One glutamate on this target draws a crowd. It sits on a helix, and the starting binder reaches it with two arginines, a tyrosine, a leucine and a threonine. Around it lie a greasy patch of leucine, valine and alanine, and a scatter of charged residues. The target is the CATRA-Associated Small Protein domain-containing protein from Frankia, and the binder is a nanobody, a single antibody domain.

Target sequence: MHFGGGMIDEQIREEALDVLHSALDWETTPGIWSRVSRTLQSLQLAVDAEDSGAVKELTRVLEDLRLDSGRGNDAGKDSGTKATGVVRERLTDTIHKLGK
Starting binder sequence: DVQLQASGGGSVQAGGSLRLSCVASQNVWKLNAYGWYRQVPGSQRERVALIYKNFIYYAGSVEGRFTISRDNAKNSIYLQMNNLKPEDSAVYYCRATGSTAYWGQGTQVTVSS

Predicted starting complex, target first:
């Protein structure tokens, strides 16, 4: 199936890729990873739809989730784990959808 | 152009509730990421709640207390704000984002101790 017409704005794409690559190195709680995973599902839908506005907004949600884990909800600043399993797979899939 | 009108702000005691409304001049809620933001003077706008398709996000500071909803028949979205705290005091804005961002005019929420 060939989708005509739409493209993701280059600056929005680059900002999303920057955040997604950094997320491979985040260390946070299972609760935050669950929220990240749901956000990535919606981000993948926005990428498939070539919806630049949604990609921009969902990228900002990811950044907010990182800040939430670092600012106050986390009892220990170094506690937490990197993404594994399904979440890591969704991160890498999303990077591939936006990348080359 | 799309026009968004936010309303429903006011003054309330801590623990109280308010419901904000945002009416659009045309139906944009199906086609965009949309939601509510708030701003205290001197600070950046903070995302409070966002909807895109079936996805809903709430800021951690309001989760469990605020609920975003949509009424397509009235071409409106709402923010139900329960158990309000003084730190919720701000100007609240609705926003819809597609190829460009559309902002409503702000509505002031003031929560006193």

Residues are numbered sequentially along each chain as shown, not by an antibody scheme. Both the structures and the effects of the edits are computed by a structure prediction model, not measured.

The glutamate is the target's Glu57. In the starting model the binder's Arg47 and Arg95 form salt bridges with it, and Arg47 also pairs with the target's Asp64. Tyr37 hydrogen-bonds to Glu57, while Leu50 and Thr97 rest against it. The second binding loop covers the greasy patch: Tyr52 meets Ala46, Ala54 and Leu58, Phe55 meets Arg38, Thr39, Ser42 and Leu58, and Tyr57 meets Val61.

Each mutant below is compared with the reference, meaning the best design so far. A mutant that ranks better becomes the new reference.

### Tyrosine 52 to leucine

Does the tyrosine 52 to leucine mutant bind the target more tightly or more loosely than the reference?

More loosely, the model predicts. In the reference, Tyr52 sits in the second binding loop and lies against the target's Ala46, Ala54 and Leu58. With Leu52 the model is unsure how the binder sits, so no new contacts can be read. Leucine is greasy but lacks an aromatic ring, which may leave this patch less well covered. Tyr52 stays in the reference.

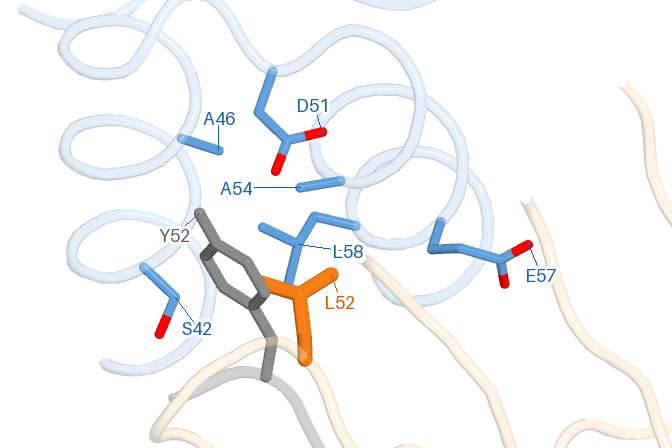
The edit tyrosine 52 to leucine, with the old side chain in gray, the new one in orange and target residues, including Ala46, Ala54 and Leu58, in blue. Here and below, any dashes link polar atoms that lie close in one sampled model; some don't hold up in repeat predictions, and the text doesn't count them.

### Alanine 33 to isoleucine

Does changing alanine 33 to isoleucine impair binding?

No, predicted binding improves. Position 33 is in the first binding loop, where the small Ala33 only grazes the target's Glu57. Ile33 makes firm contact with it. Elsewhere, the binder's Tyr52 gains the target's Ser42, while Arg47 lets go of Val61. The likely reason is size: isoleucine offers more surface to a spot that alanine hardly reaches. Ile33 joins the reference.

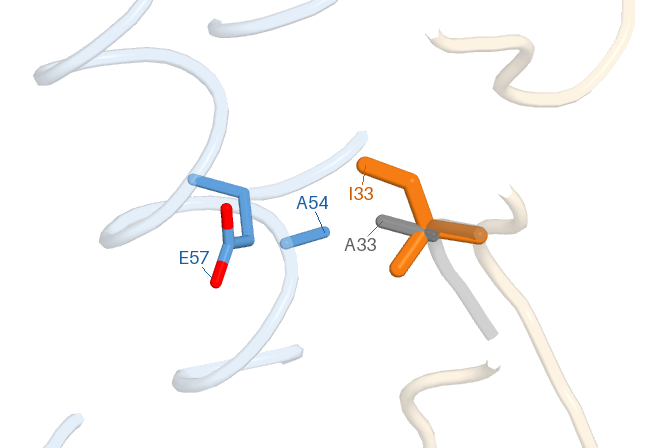
The edit alanine 33 to isoleucine, beside the target's Ala54 and Glu57.

### Tyrosine 52 to phenylalanine

Does tyrosine 52 to phenylalanine compromise binding?

Yes, by prediction it does. Tyr52 now touches the target's Ser42, Ala46, Ala54 and Leu58. Phe52 keeps the ring and drops only the hydroxyl, yet the model loses its certainty about the pose. No hydrogen bond from that hydroxyl to the target appears in the reference, so the contacts don't explain the drop. The reference keeps Tyr52.

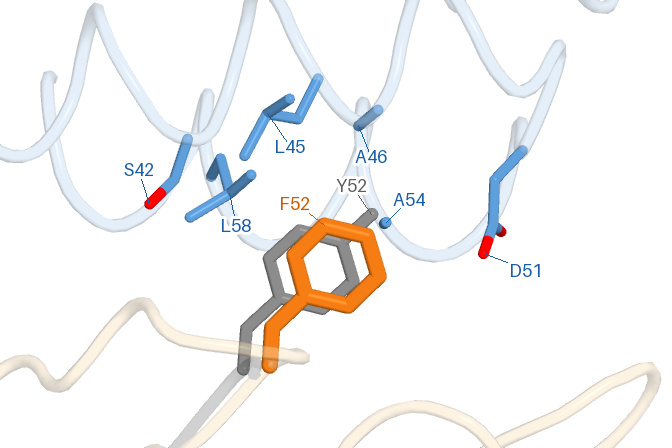
The edit tyrosine 52 to phenylalanine, among target residues including Ser42, Ala46, Ala54 and Leu58.

### Asparagine 32 to serine

Suppose asparagine 32 becomes serine. What happens to binding?

It increases, according to the model. Asn32, in the first binding loop, hydrogen-bonds to the target's Asp51, which lies in a loop between helical stretches. Ser32 is smaller but also polar, and it keeps that bond. Next door, the binder's Ile33 picks up the target's Leu58. That extra greasy contact may contribute, though the bond at position 32 itself looks unchanged. Ser32 is carried forward.

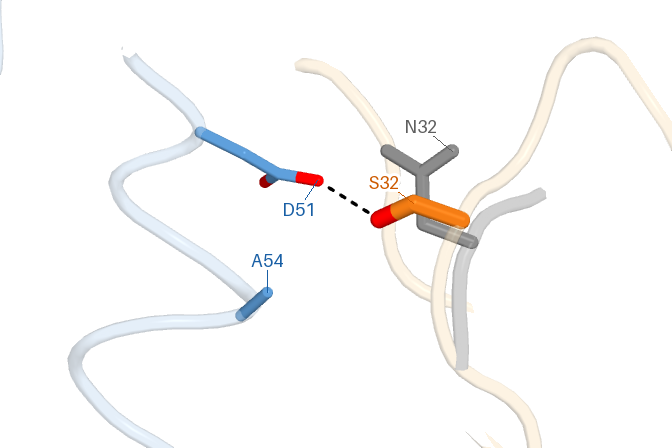
The edit asparagine 32 to serine, near the target's Asp51 and Ala54.

### Lysine 53 to arginine

Is the lysine 53 to arginine mutant a tighter or a looser binder than the reference?

Neither: it is predicted to bind about as well. Lys53, in the second binding loop, makes only slight contact with the target's Leu45. Arg53 does much the same and brushes Ala49 too. Both side chains are long and positively charged, so a small effect is unsurprising. The reference keeps Lys53.

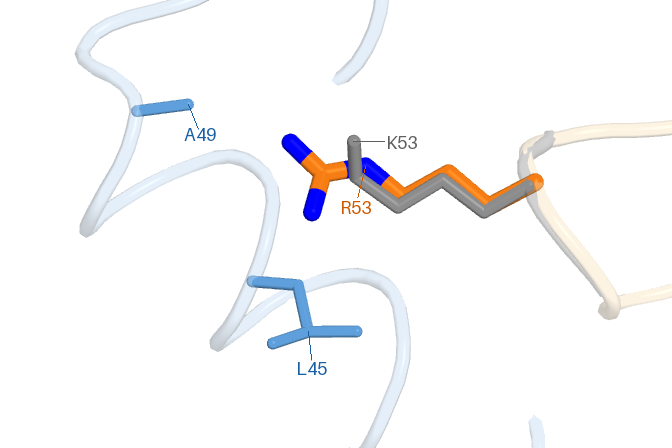
The edit lysine 53 to arginine, near the target's Leu45 and Ala49.

### Three edits at positions 52, 57 and 98

Do tyrosine 52 to isoleucine, tyrosine 57 to leucine and glycine 98 to histidine, made together, impair binding?

Yes, and the predicted loss is large. Tyr52 covers the target's Ser42, Ala46, Ala54 and Leu58. Tyr57 touches Val61 and hydrogen-bonds to Asp64. Gly98, in the third binding loop, just grazes Asp51. The model can't place the mutant confidently. Two aromatic rings go at once, and neither isoleucine nor leucine can replace the bond to Asp64, which may be part of the trouble. The trial can't divide the blame among the three edits, and none is kept.

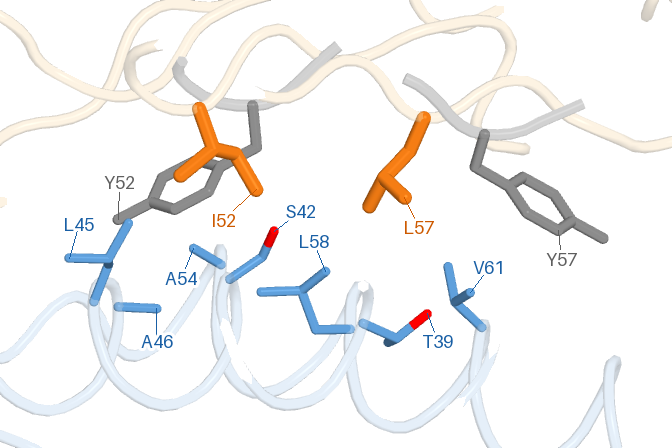
The edits tyrosine 52 to isoleucine and tyrosine 57 to leucine, among target residues including Ser42, Ala46, Leu58 and Val61.

### Four edits at positions 33, 50, 57 and 58

Is binding compromised by isoleucine 33 to leucine, leucine 50 to tyrosine, tyrosine 57 to arginine and tyrosine 58 to leucine?

It is, severely, in the model's estimate. In the reference, Ile33 touches the target's Ala54, Glu57 and Leu58, and Leu50 grazes Val61. Tyr57 holds Val61 and Asp64, and the backbone of Tyr58 hydrogen-bonds to Arg35. None of these contacts can be traced with confidence in the mutant. Arginine at 57 puts a charge where an aromatic ring met greasy Val61, a plausible problem, but four edits came together. The reference is unchanged.

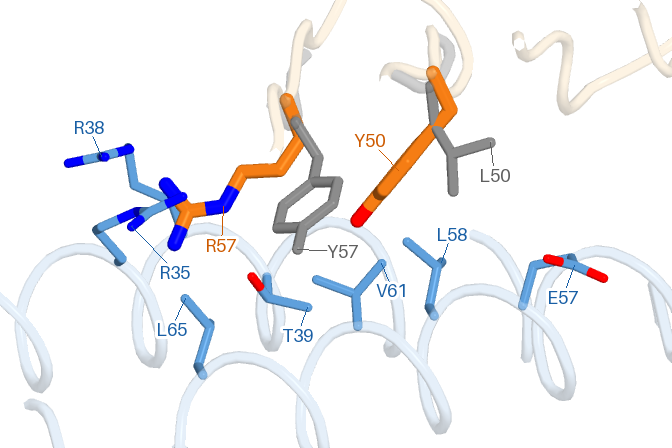
The edits tyrosine 57 to arginine and leucine 50 to tyrosine, laid onto the earlier design's pose, with target residues including Arg35, Glu57 and Val61.

### Three edits at positions 28, 52 and 101

Take valine 28 to isoleucine, tyrosine 52 to phenylalanine and alanine 101 to aspartate together. What happens to binding?

Binding is predicted to increase. Positions 28 and 101 have no steady contact with the target before or after. Phe52 keeps the target's Ser42, Ala46, Ala54 and Leu58 and adds Leu45. Meanwhile Ile33 loses Leu58, and Thr97 loses Gly53. Phenylalanine suits greasy neighbors, yet the same edit at 52 ranked worse alone, when position 32 was still asparagine. Its partners or the changed background may matter, and the contacts don't say which. All three edits enter the reference.

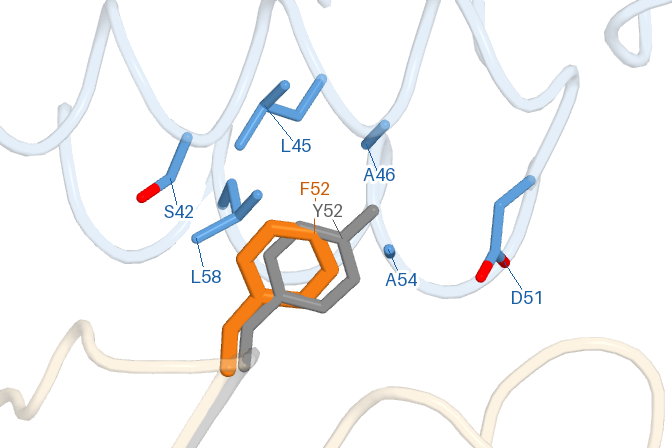
The edit tyrosine 52 to phenylalanine, among target residues including Ser42, Leu45, Ala46 and Leu58.

### Four edits at positions 31, 33, 52 and 98

With leucine 31 to phenylalanine, isoleucine 33 to valine, phenylalanine 52 to tyrosine and glycine 98 to serine, does the mutant bind more tightly or more loosely?

Neither, by prediction; it holds about as well as the reference. Position 31 has no steady target contact either way. Val33 keeps the target's Ala54 and Glu57, as Ile33 did. Tyr52 keeps most of Phe52's contacts but gives up Leu45, and Ser98 still only grazes the target. The replacements at 33 and 52 are close in character to the originals, which fits the small net effect. The reference stands.

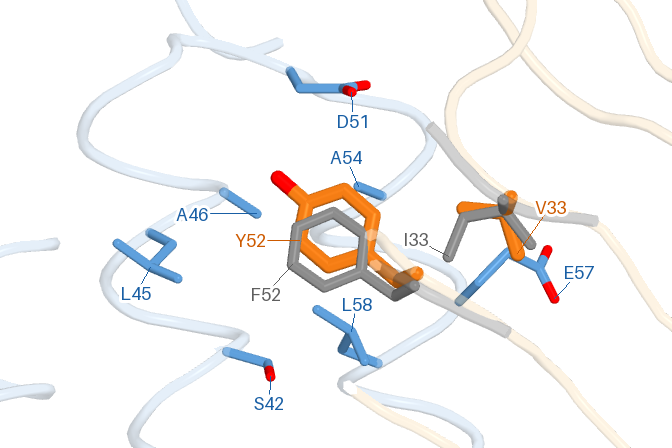
The edits phenylalanine 52 to tyrosine and isoleucine 33 to valine, among target residues including Leu45, Ala54, Glu57 and Leu58.

### Four edits at positions 53, 54, 56 and 97

Do lysine 53 to arginine, asparagine 54 to serine, isoleucine 56 to leucine and threonine 97 to leucine impair binding?

No, the model expects an improvement. Arg53 rests on the target's Leu45, just as Lys53 does. Positions 54 and 56 have no steady target contact before or after. Leu97, in the third binding loop, now grazes Gly53 and Glu57, and the backbone of the binder's Gly60 gains a hydrogen bond to the target's Asp68. Either gain could help, but the four edits can't be separated. All four are carried forward.

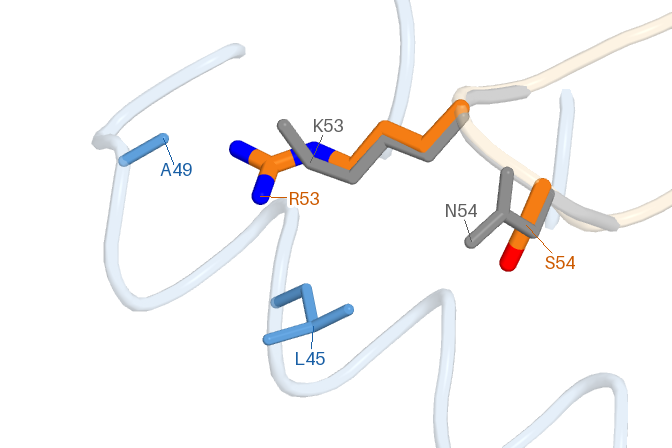
The edits lysine 53 to arginine and asparagine 54 to serine, near the target's Leu45 and Ala49.

### Three edits at positions 55, 57 and 95

Do phenylalanine 55 to tyrosine, tyrosine 57 to glutamate and arginine 95 to glutamate compromise binding?

Yes, with a large predicted loss. Phe55 covers the target's Arg38, Thr39, Ser42 and Leu58, Tyr57 lies on Val61 and Leu65, and Arg95 forms a salt bridge with Glu57. The mutant's pose is uncertain. Swapping Arg95 for glutamate sets negative against negative at the target's Glu57, a likely source of repulsion, though the other two edits may also do harm. The reference keeps all three original residues.

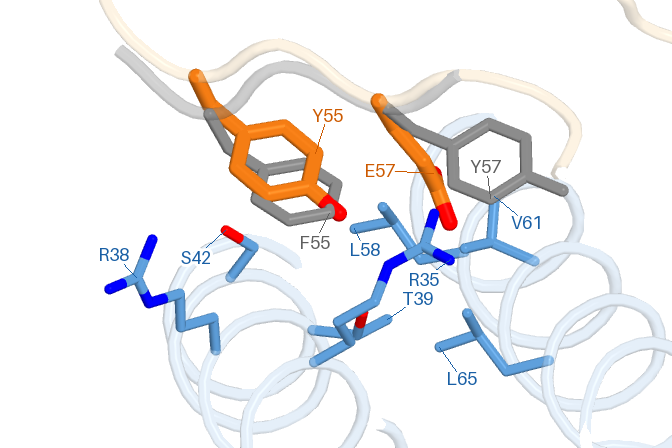
The edits phenylalanine 55 to tyrosine and tyrosine 57 to glutamate, laid onto the earlier design's pose, with target residues including Arg38, Ser42, Leu58 and Val61.

### Three edits at positions 30, 57 and 98

Lysine 30 becomes leucine, tyrosine 57 aspartate and glycine 98 serine. What happens to binding?

It decreases sharply, the model predicts. Positions 30 and 98 have no steady target contact in either version. Tyr57 gives up the target's Val61 and Leu65, and Asp57 forms a salt bridge with Arg35 instead. The backbone bond from the binder's Gly60 to Asp68 also disappears, and Arg95 comes close to the target's like-charged Arg60. The new salt bridge evidently doesn't make up for the losses, perhaps because small, charged aspartate can't cover the greasy surface. The reference is unchanged.

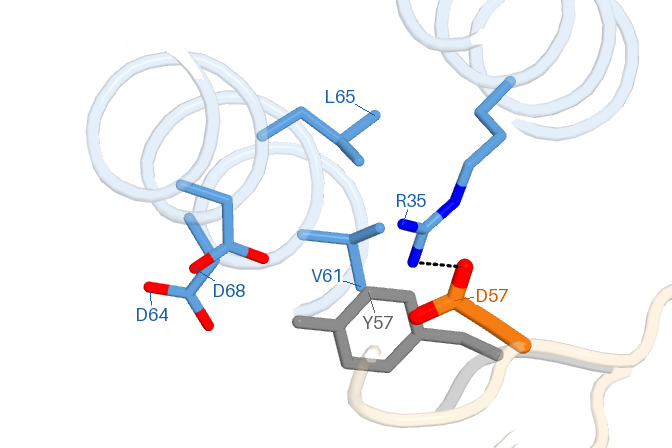
The edit tyrosine 57 to aspartate, among target residues including Arg35, Val61 and Leu65.

### Three edits at positions 32, 50 and 57

Do serine 32 to alanine, leucine 50 to valine and tyrosine 57 to arginine together give a tighter or a looser binder?

A much looser one, by prediction. Ser32 hydrogen-bonds to the target's Asp51, Leu50 rests on Glu57, and Tyr57 covers Val61 and Leu65. The mutant has no reliable pose to compare. Alanine can't make the side-chain hydrogen bond that serine can, and arginine again brings charge to a greasy spot; either may count, and the trial can't tell them apart. None of the edits is kept.

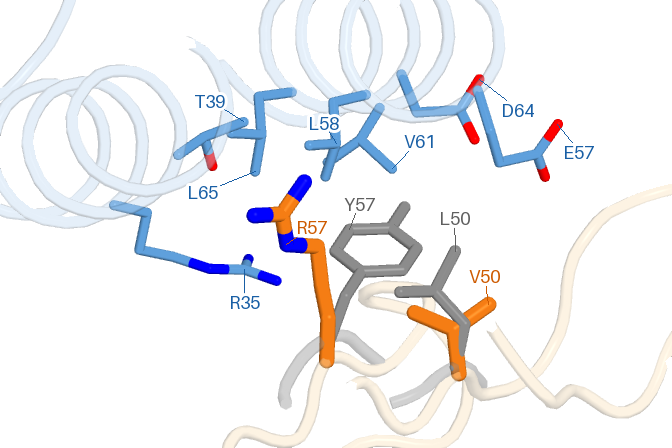
The edits tyrosine 57 to arginine and leucine 50 to valine, laid onto the earlier design's pose, with target residues including Glu57, Val61 and Leu65.

### Serine 32 to glycine

Does serine 32 to glycine, on its own, impair binding?

Yes, predicted binding is weaker. Ser32's hydrogen bond to the target's Asp51 shrinks to a light touch, as expected when the side chain is removed. Ile33 gains Leu58, but Leu50 loses Glu57, Tyr57 loses Leu65, and the backbone bond from Gly60 to Asp68 goes. The missing polar group is the simplest explanation. Ser32 stays.

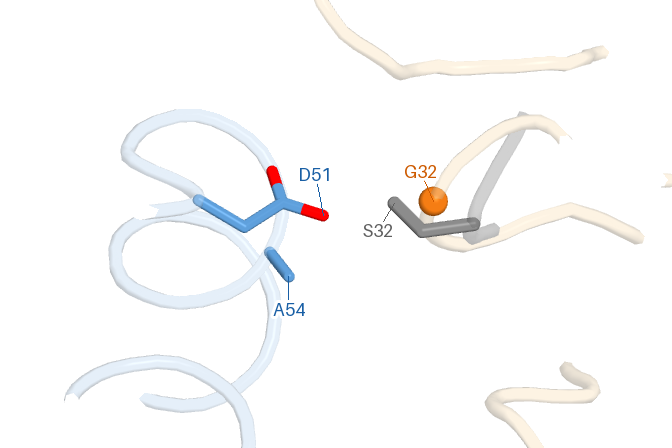
The edit serine 32 to glycine, near the target's Asp51 and Ala54.

### Three edits at positions 29, 31 and 34

Is binding compromised by tryptophan 29 to phenylalanine, leucine 31 to phenylalanine and tyrosine 34 to leucine?

No, it is predicted to strengthen. All three positions belong to the first binding loop, and none has a steady target contact before or after. The one gain is elsewhere, where the binder's Phe52 makes further contact with Leu45. The edits may act indirectly, through the binder's own shape, but the contacts don't settle it. All three join the reference.

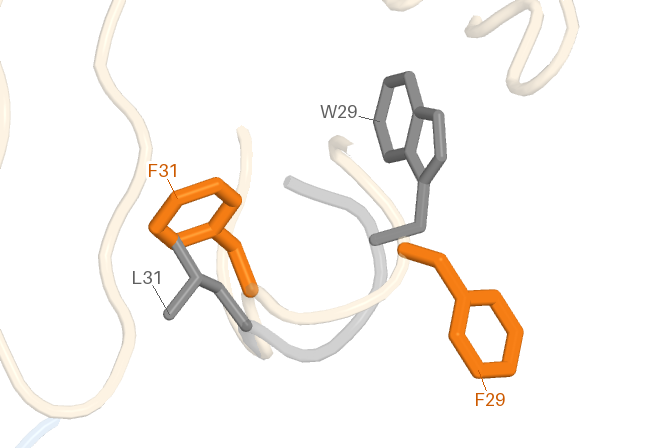
The edits tryptophan 29 to phenylalanine and leucine 31 to phenylalanine, with no target residue close enough to be drawn.

### Tyrosine 58 to glutamate

Put glutamate in place of tyrosine 58. What happens to binding?

It stays put, in the model's view. The hydrogen bond to the target's Arg35 comes from the backbone at position 58, so it survives the change of side chain. Arg95 gains contact with Glu57, while Leu50, Arg53 and Tyr57 lose their touches on Glu57, Leu45 and Leu65. These shifts seem to balance out. The reference keeps Tyr58.

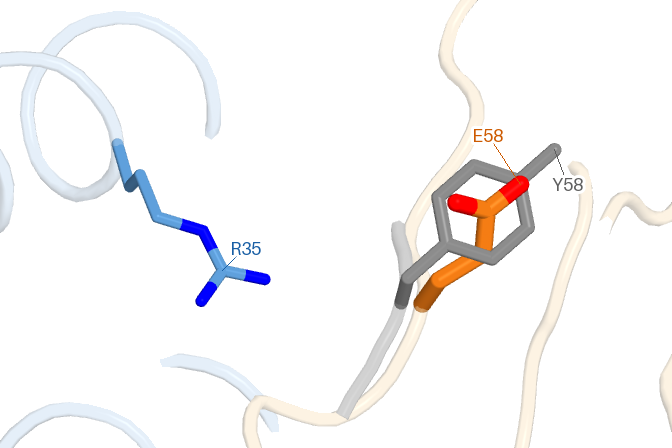
The edit tyrosine 58 to glutamate, beside the target's Arg35.

### What this target wants from a binder

The best design overall is the reference after the edits at 29, 31 and 34, and it is predicted to bind far better than the start.

Final binder sequence: DVQLQASGGGSVQAGGSLRLSCVASQNIFKFSILGWYRQVPGSQRERVALIFRSFLYYAGSVEGRFTISRDNAKNSIYLQMNNLKPEDSAVYYCRALGSTDYWGQGTQVTVSS

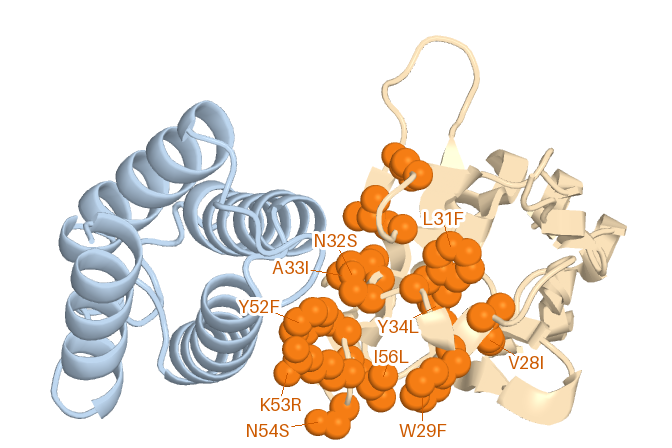
The whole final complex, with the target in pale blue, the binder in pale orange and the side chains that differ from the start as orange spheres.

Around the target's Glu57, the predictions favor positive charge and close greasy contact. Arg47 and Arg95 supply the charge, and the one trial that reverses Arg95 is among the heavy losers, though in company. At 33, isoleucine beats alanine, and valine appears in a mutant that holds level. Leu50 also touches Glu57; its replacements appear only in failing groups, so its own weight is unknown.

Over the greasy patch, the predictions favor an aromatic residue at 52. Leucine there ranks worse alone, while the choice between tyrosine and phenylalanine seems to depend on the background. Phe55 and Tyr57 are best left in place. Leucine, arginine, glutamate and aspartate at 57 all appear in mutants that fall far behind, but never alone.

Toward Asp51, position 32 wants a small polar side chain: serine outranks both asparagine and glycine in single edits. Arg35 is met by the backbone at 58, where glutamate does as well as tyrosine, and by the binder's Glu63 in the final model. At 53, lysine and arginine are interchangeable when tested alone.

Avoid negative charge facing Glu57, and don't trade Tyr57's greasy contacts for a single new salt bridge. Finally, positions away from the target still deserve attention: the group at 29, 31 and 34 improves the prediction without touching it.